Q: The target is a DUF6455 family protein from Phyllobacteriaceae, and the binder is a 73-residue minibinder. Every structure and every outcome discussed here is computed; none has been measured.
Target sequence: MGNLADRIGAKARNMSEMFEQCGVAPTALAMDRLGFTLAAAARSCMLCPAEKECRLWLDLQGSAGRADPPSFCPNAGRIHRARELAL
Starting binder: MSKKEVIIAKLNFVKEMYKTLAELLKDVDDEEEARKIAKNVEELMKIGVKAFKELIELAEEEEGEEEEEEEED

A model of the two together, with the target as the first chain:
């Protein structure tokens, strides 16, 4: 398995894919709380213990849609809020 | 958001990301690993910076449209 550096790189990719699968543009998070929400999202993903579960969940998704984020995702609340504000 | 607010938000994001990087590096003894961690955190930061760039461009378009409302006589 990769070292810490490799895992951070994988988590950056996984975060982007999670946003896509859940129908959230990064700009929606960037507009919230003067940049602190996007920073918190990135930090939460980098520190997330559920990397393998995240990768498996992402690999099981079909076409990008508006999936609900999995409960283990540390960004689930941020994603739900971002989607709610866009409505 | 105004252009000023987007610039502030971008700076807050970058500042928070470098704070996170410093925390990640606190216990890393290997210089090569530290450089790889920094590179990968900076790659993640580019995703966010791109989002702020898009927001700045949108704000500039609104300002330009407002300035062009006047017609020449």
């Amino acid at each position: 398995m990769g070292n810490l550096a490799d895992r951070i790189g994988a988590k950056a990719r996984n975060m982007s894919e999670m946003f896509e699968q859940c129908g959230v543009a990064p700009t929606a998070l960037a507009m919230d709380r003067l940049g602190f929400t996007l920073a918190a999202a990135a930090r939460s993903c980098m520190l997330c213990p559920a990397e393998k579960e995240c990768r498996l969940w992402l690999d099981l998704q079909g076409s990008a849609g508006r999936a609900d984020p999995p409960s283990f995702c540390p960004n689930a609340g941020r994603i739900h809020r971002a989607r709610e504000l866009a409505l | 958001m105004s252009k000023k607010e987007v610039i502030i938000a971008k700076l807050n994001f970058v500042k928070e990301m470098y704070k996170t990087l410093a925390e990640l590096l606190k216990d890393v003894d290997d210089e090569e690993e530290a450089r790889k961690i920094a590179k990968n955190v900076e790659e993640l930061m580019k995703i966010g910076v791109k989002a702020f760039k898009e927001l700045i461009e949108l704000a500039e378009e609104e300002e330009g449209e407002e300035e062009e409302e006047e017609e020449e006589d």
The first design carries the mutation E5D. E5 is on the binder's first helix and just brushes the target's L34. What does D5 do?

A: It comes out level with the start in the prediction, so the start remains the running best. D5 lies lightly against the target's M31 and L34. The acid is one carbon shorter but keeps its charge, and a residue this loosely engaged probably has little to lose.

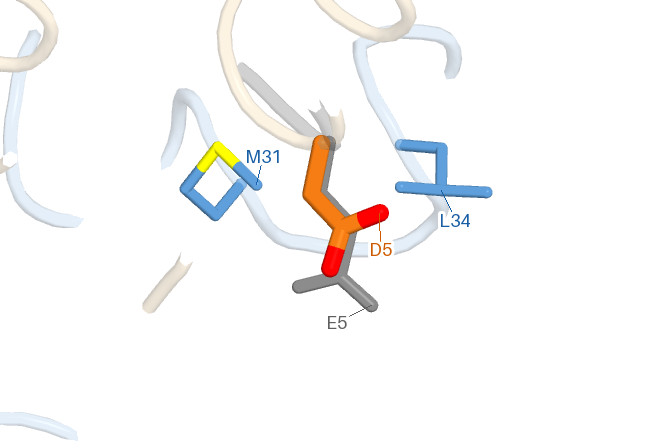
Close-up of E5D, with the old side chain in gray, the new one in orange and the target's M31 and L34 in blue. These views use one predicted model apiece and draw its polar contacts as dashes; some don't hold up in repeat predictions, and the text doesn't count them.

Q: The next design is L24K, also on the first helix. L24 lies close to the target's I8, M46 and L47, though only lightly. How does lysine fare there?

A: It underperforms in silico by a wide margin, and the start stays in place. The model doesn't settle on a reliable pose, so no new contacts can be read. The likely reason is charge: the neighbouring target residues are all greasy, and lysine brings a positive charge among them.

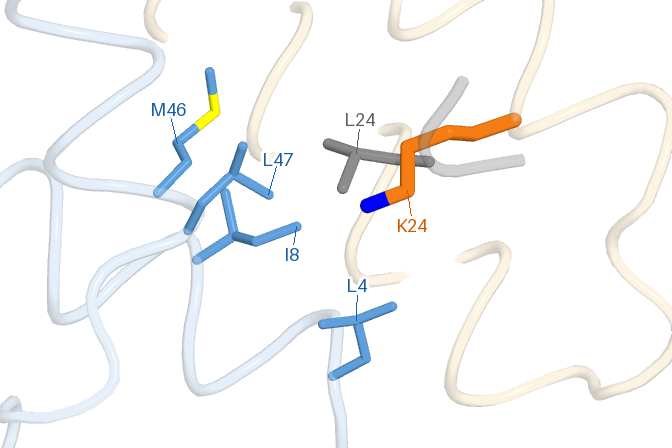
Close-up of L24K, the variant laid onto the earlier design's pose, with the target's L4, I8, M46 and L47.

Q: Now a pair on the second helix, I47V+L55Y. I47 lightly touches the target's A12 and S16, while L55 packs against T27, A30 and M31. What happens?

A: Predicted binding is weaker, and neither mutation is kept. V47 reaches only S16, and lightly. Y55 holds on to M31 but loses T27 and A30. Tyrosine's polar hydroxyl may suit this mostly greasy patch less well than leucine does, but the pair can't show which mutation costs more.

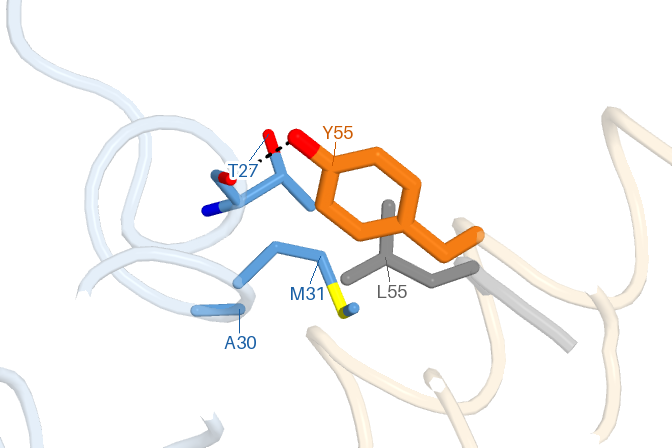
Close-up of L55Y, with the target's T27, A30 and M31.

Q: Next is L44F, alone. L44 sits in the middle of the second helix and packs against the target's A12, M15, A42 and M46. Does a ring fit?

A: It does in the model: this design outperforms the start in silico and becomes the running best, so F44 is carried forward. F44 keeps all four contacts and adds K11 and C45. The simplest inference is size, since a larger greasy side chain covers more of a greasy pocket. Some contacts nearby are lost, including the hydrogen bond from N40 to the backbone of A5, yet the prediction still improves.

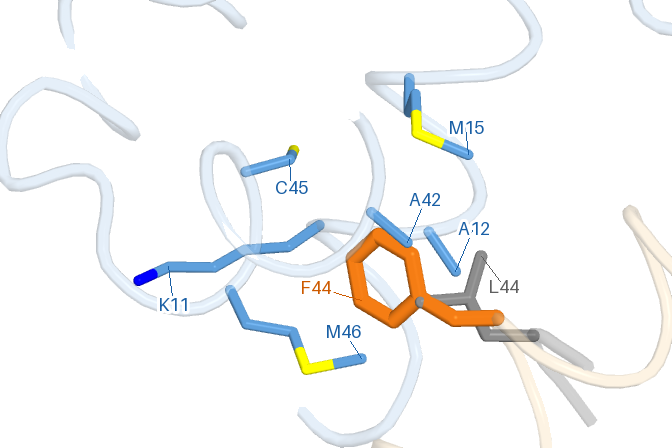
Close-up of L44F, with the target's K11, A12, M15, A42, C45 and M46.

Q: With F44 in place, the next design is F44Y+F52A. F44 has the contacts just described, and F52, further along the same helix, packs against the target's A30 and G35. What does the prediction say?

A: The design comes out behind the running best, which keeps both phenylalanines. Y44 retains every contact of F44 and even gains a hydrogen bond to the backbone of A12. A52, by contrast, has no steady contact with the target. Losing the large side chain at 52 is a plausible cause, but the two mutations are not separated.

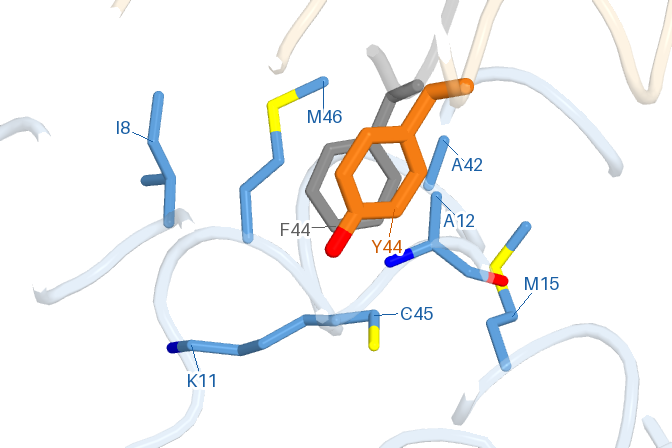
Close-up of F44Y, with the target's I8, K11, A12, M15, A42, C45 and M46.

Q: Then E23L+L55F. E23, on the first helix, forms a salt bridge with the target's R43. L55 packs against T27, A30 and M31. How does this pair do?

A: Predicted binding is much weaker, and the running best is unchanged. L23 makes no steady contact, so R43 loses its charged partner. F55 still packs against T27 and M31 but no longer against A30. The lost salt bridge is a likely contributor, though the change at 55 may matter as well.

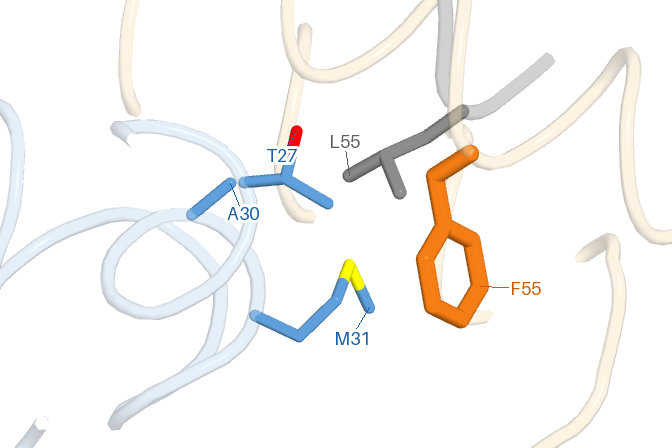
Close-up of L55F, with the target's T27, A30 and M31.

Q: The next design is E43L+E54R, both on the second helix. E43 packs against the target's G9, and E54 against T27. Does replacing two acids change much?

A: It underperforms in silico, plainly rather than drastically, and both acids stay. L43 only grazes G9 and A12, while R54 still packs against T27. These contacts hardly explain the drop, and nothing here says which mutation is responsible.

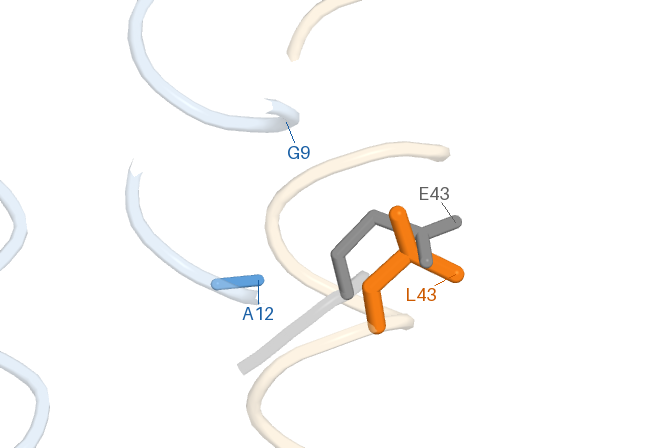
Close-up of E43L, with the target's G9 and A12.

Q: Position 55 comes up again, this time alone, as L55D. The leucine still packs against T27, A30 and M31. What does an acid do there?

A: It falls far behind the running best in the prediction, so L55 stays. D55 keeps T27 and M31 but loses A30. A short, charged side chain is a poor replacement for a greasy one beside alanine and methionine, and since nothing else changes in this design, the loss belongs to this mutation.

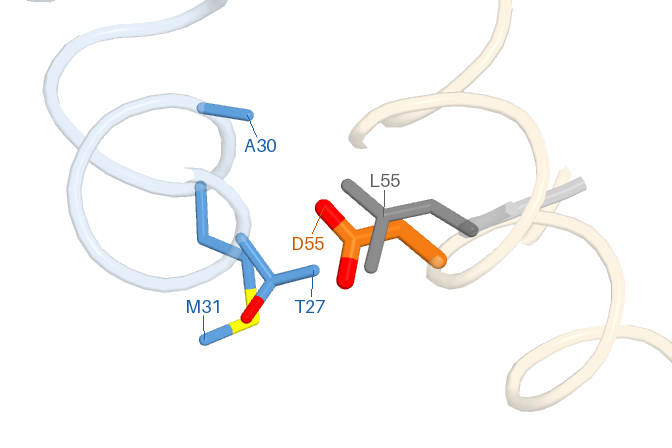
Close-up of L55D, with the target's T27, A30 and M31.

Q: Now N12F+F52I, one on each helix. N12 makes a hydrogen bond to the backbone of the target's L34 and packs against F36. F52 packs against A30 and G35. What is the result?

A: Predicted binding is far weaker, and the running best holds. F12 packs against F36 and A39, but the hydrogen bond to L34 is gone. I52 is smaller than phenylalanine and only skims A30. Either loss could matter, and the pair leaves them tangled.

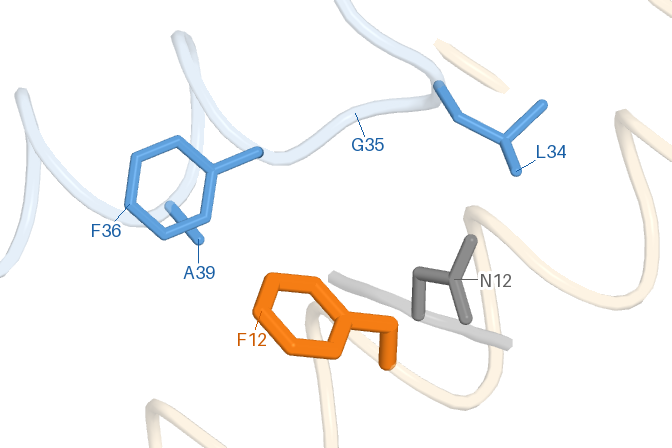
Close-up of N12F, with the target's L34, G35, F36 and A39.

Q: Next, K36E alone, near the start of the second helix. K36 touches the target's I8 only lightly. Does reversing the charge matter?

A: Yes, by the prediction: the design comes out behind, and K36 stays. E36 lightly touches A5 instead of I8. Contacts this slight don't account for the result. The switch from positive to negative is the obvious suspect, but no particular partner on the target can be named.

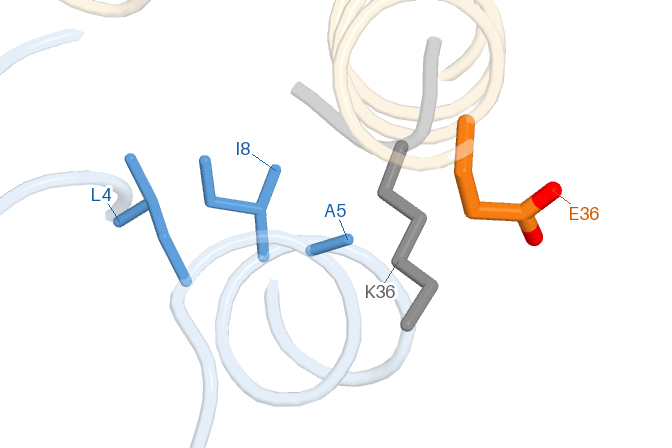
Close-up of K36E, with the target's L4, A5 and I8.

Q: The following design is T20S+I47V. T20 hydrogen-bonds to the target's R43, and I47 now packs against A12 and M15. Both replacements are close relatives. Is that enough?

A: Not in the prediction, where the pair underperforms and is set aside. S20 keeps the hydrogen bond to R43, while V47 packs against M15 but no longer against A12. Each new side chain is one methyl group smaller, so some greasy contact is probably lost, though the share of each is unknown.

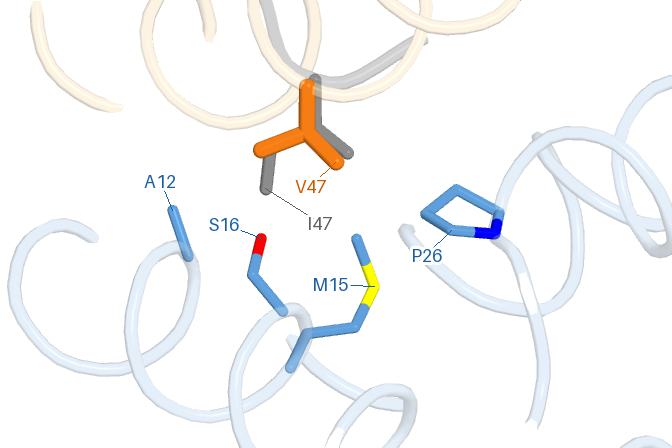
Close-up of I47V, with the target's A12, M15, S16 and P26.

Q: I47V returns with a different partner, L55I. I47 packs against A12 and M15, L55 against T27, A30 and M31. Isoleucine is as greasy as leucine, so how does it do?

A: Predicted binding drops by a large margin, and the running best keeps I47 and L55. V47 has only light contact with A12, M15 and S16. I55 keeps T27 and M31 but loses A30. Greasiness alone evidently isn't enough; side-chain shape may matter at 55, with the smaller V47 possibly adding to the loss.

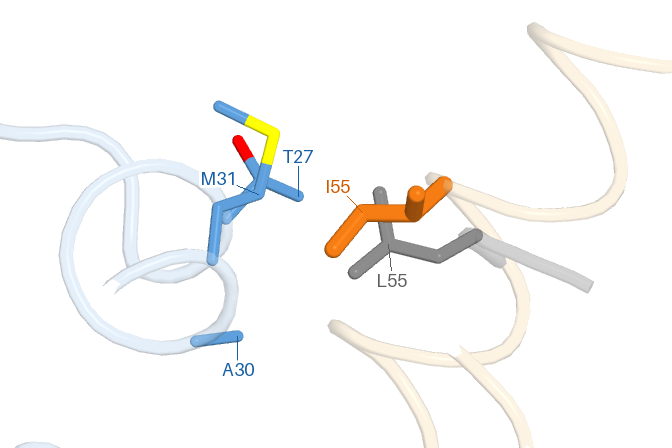
Close-up of L55I, with the target's T27, A30 and M31.

Q: Now N40K+E43L. N40 hydrogen-bonds to the backbone of the target's G9, and E43 packs against that same glycine. E43L has been seen before, paired with E54R. What happens beside K40?

A: This design comes out ahead in the prediction and becomes the running best, so K40 and L43 join F44. K40 gives up the hydrogen bond but packs against A5, I8 and G9, perhaps because its chain is longer. L43 again only grazes G9 and A12. L24 and F44 now both pack against I8. The gain belongs to the pair, as neither mutation is tested alone.

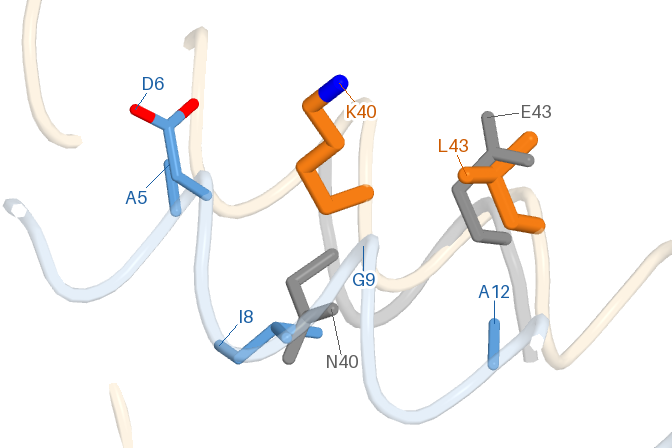
Close-up of N40K and E43L, with the target's A5, D6, I8, G9 and A12.

Q: On that background comes N12A+F44I. N12 hydrogen-bonds to the backbone of L34 and packs against F36. F44 packs against I8, K11, A12, M15, A42, C45 and M46. Can the interface spare both?

A: The prediction says no: the design lands far behind, and N12 and F44 stay. The model gives no trustworthy pose, so the new contacts are unknown. Alanine cannot make the side-chain hydrogen bond, and isoleucine is smaller than phenylalanine and has no ring. Either could be at fault.

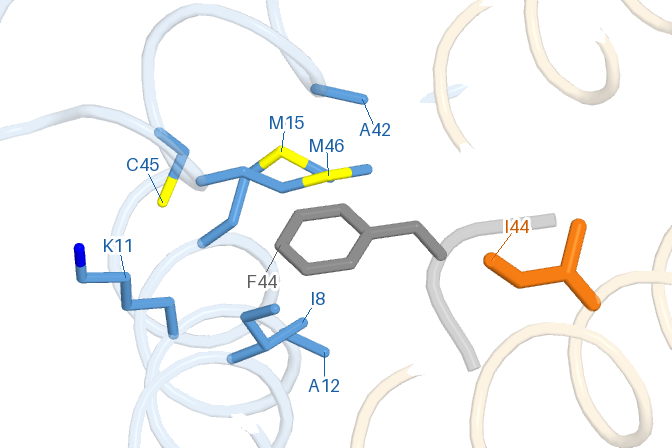
Close-up of F44I, the variant laid onto the earlier design's pose, with the target's I8, K11, A12, M15, A42, C45 and M46.

Q: I47H comes next, by itself. I47 packs against the target's M15 and P26. How does histidine compare?

A: It underperforms in silico by a large margin, so I47 remains. H47 packs against A12 instead, and L24 loses its contact with I8. Histidine is more polar than isoleucine, which probably suits a greasy neighbourhood poorly. Here the mutation stands alone, so the drop is its own.

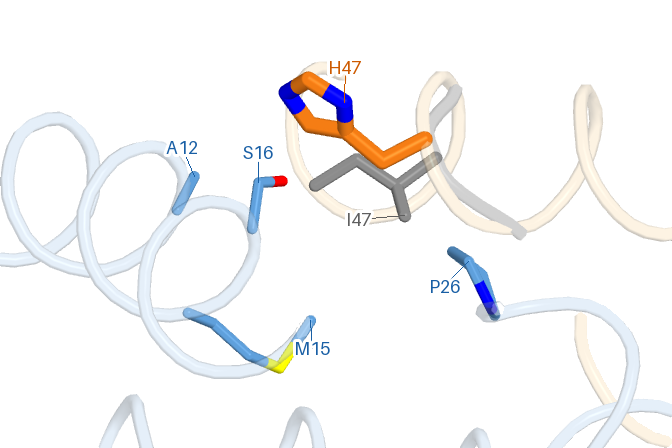
Close-up of I47H, with the target's A12, M15, S16 and P26.

Q: Then F44W+E54D. F44 has the same broad set of contacts, and E54 packs against T27. Does a still larger ring help?

A: Predicted binding is much weaker, and F44 and E54 stay. W44 keeps most of the contacts and gains a hydrogen bond to the backbone of I8, but M17, V41 and I47 each lose a contact nearby. D54 only grazes T27. Tryptophan may be too bulky here, though the shorter acid at 54 clouds the reading.

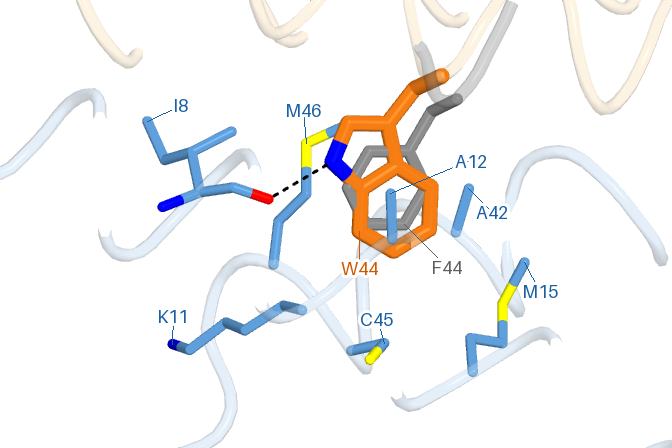
Close-up of F44W, with the target's I8, K11, A12, M15, A42, C45 and M46.

Q: And E70D, in the acidic tail? E70 has no steady contact with the target.

A: The prediction puts it level with the running best, which stays as it is. D70 makes no steady contact either, and the charge is unchanged, so a flat result is unsurprising.

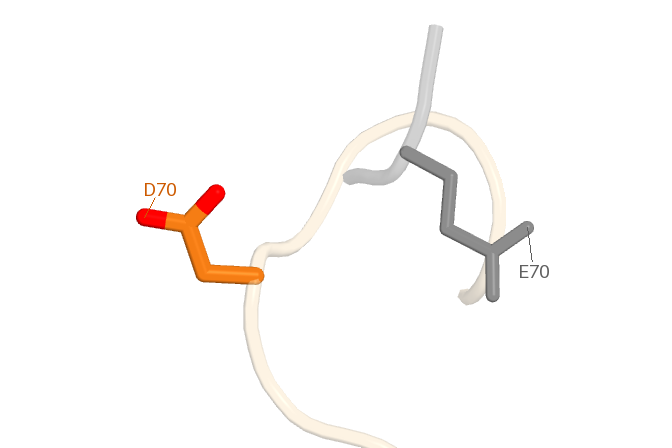
Close-up of E70D, the old binder laid onto the new pose, with no target residue close enough to be drawn.

Q: Which design is the overall best?

A: The one carrying L44F, N40K and E43L. It outperforms the start in silico by a large margin, with a confidently predicted interface.
Final binder: MSKKEVIIAKLNFVKEMYKTLAELLKDVDDEEEARKIAKKVELFMKIGVKAFKELIELAEEEEGEEEEEEEED

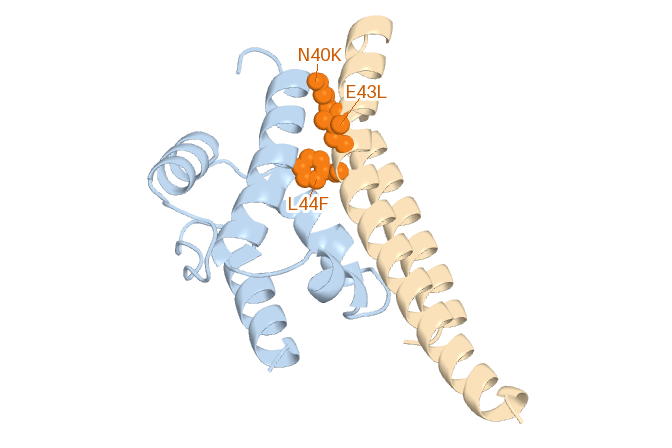
The whole final complex, target in pale blue and binder in pale orange, with the side chains that differ from the start as orange spheres.

Q: What does this target want from a binder, then?

A: The predictions favor two helices that present a greasy face with a few well-placed polar groups. Position 44 is central. Phenylalanine beats leucine there in a clean comparison, while tyrosine, isoleucine and tryptophan all appear in weaker designs, each alongside another mutation. Position 55 favors leucine: aspartate alone is very costly, and tyrosine, phenylalanine and isoleucine fall behind in pairs. Position 47 favors isoleucine, with histidine clearly poor and valine suspect. Position 24 should stay greasy, since lysine there is very costly. F52 looks worth keeping, though its replacements are never tested alone.

Among the polar positions, E23 pairs with the target's R43, and N12 hydrogen-bonds to the backbone of L34. Designs that lose either contact do much worse, but always with a second mutation present. K36 is better left positive than made negative. Lysine at 40 with leucine at 43 is favored as a pair; E43L also appears in a weaker design, so it is no sure gain by itself. Positions 5 and 70 tolerate a swap between acids. The main things to avoid are charged or polar side chains at 24, 47 and 55, and the assumption that any greasy residue will do.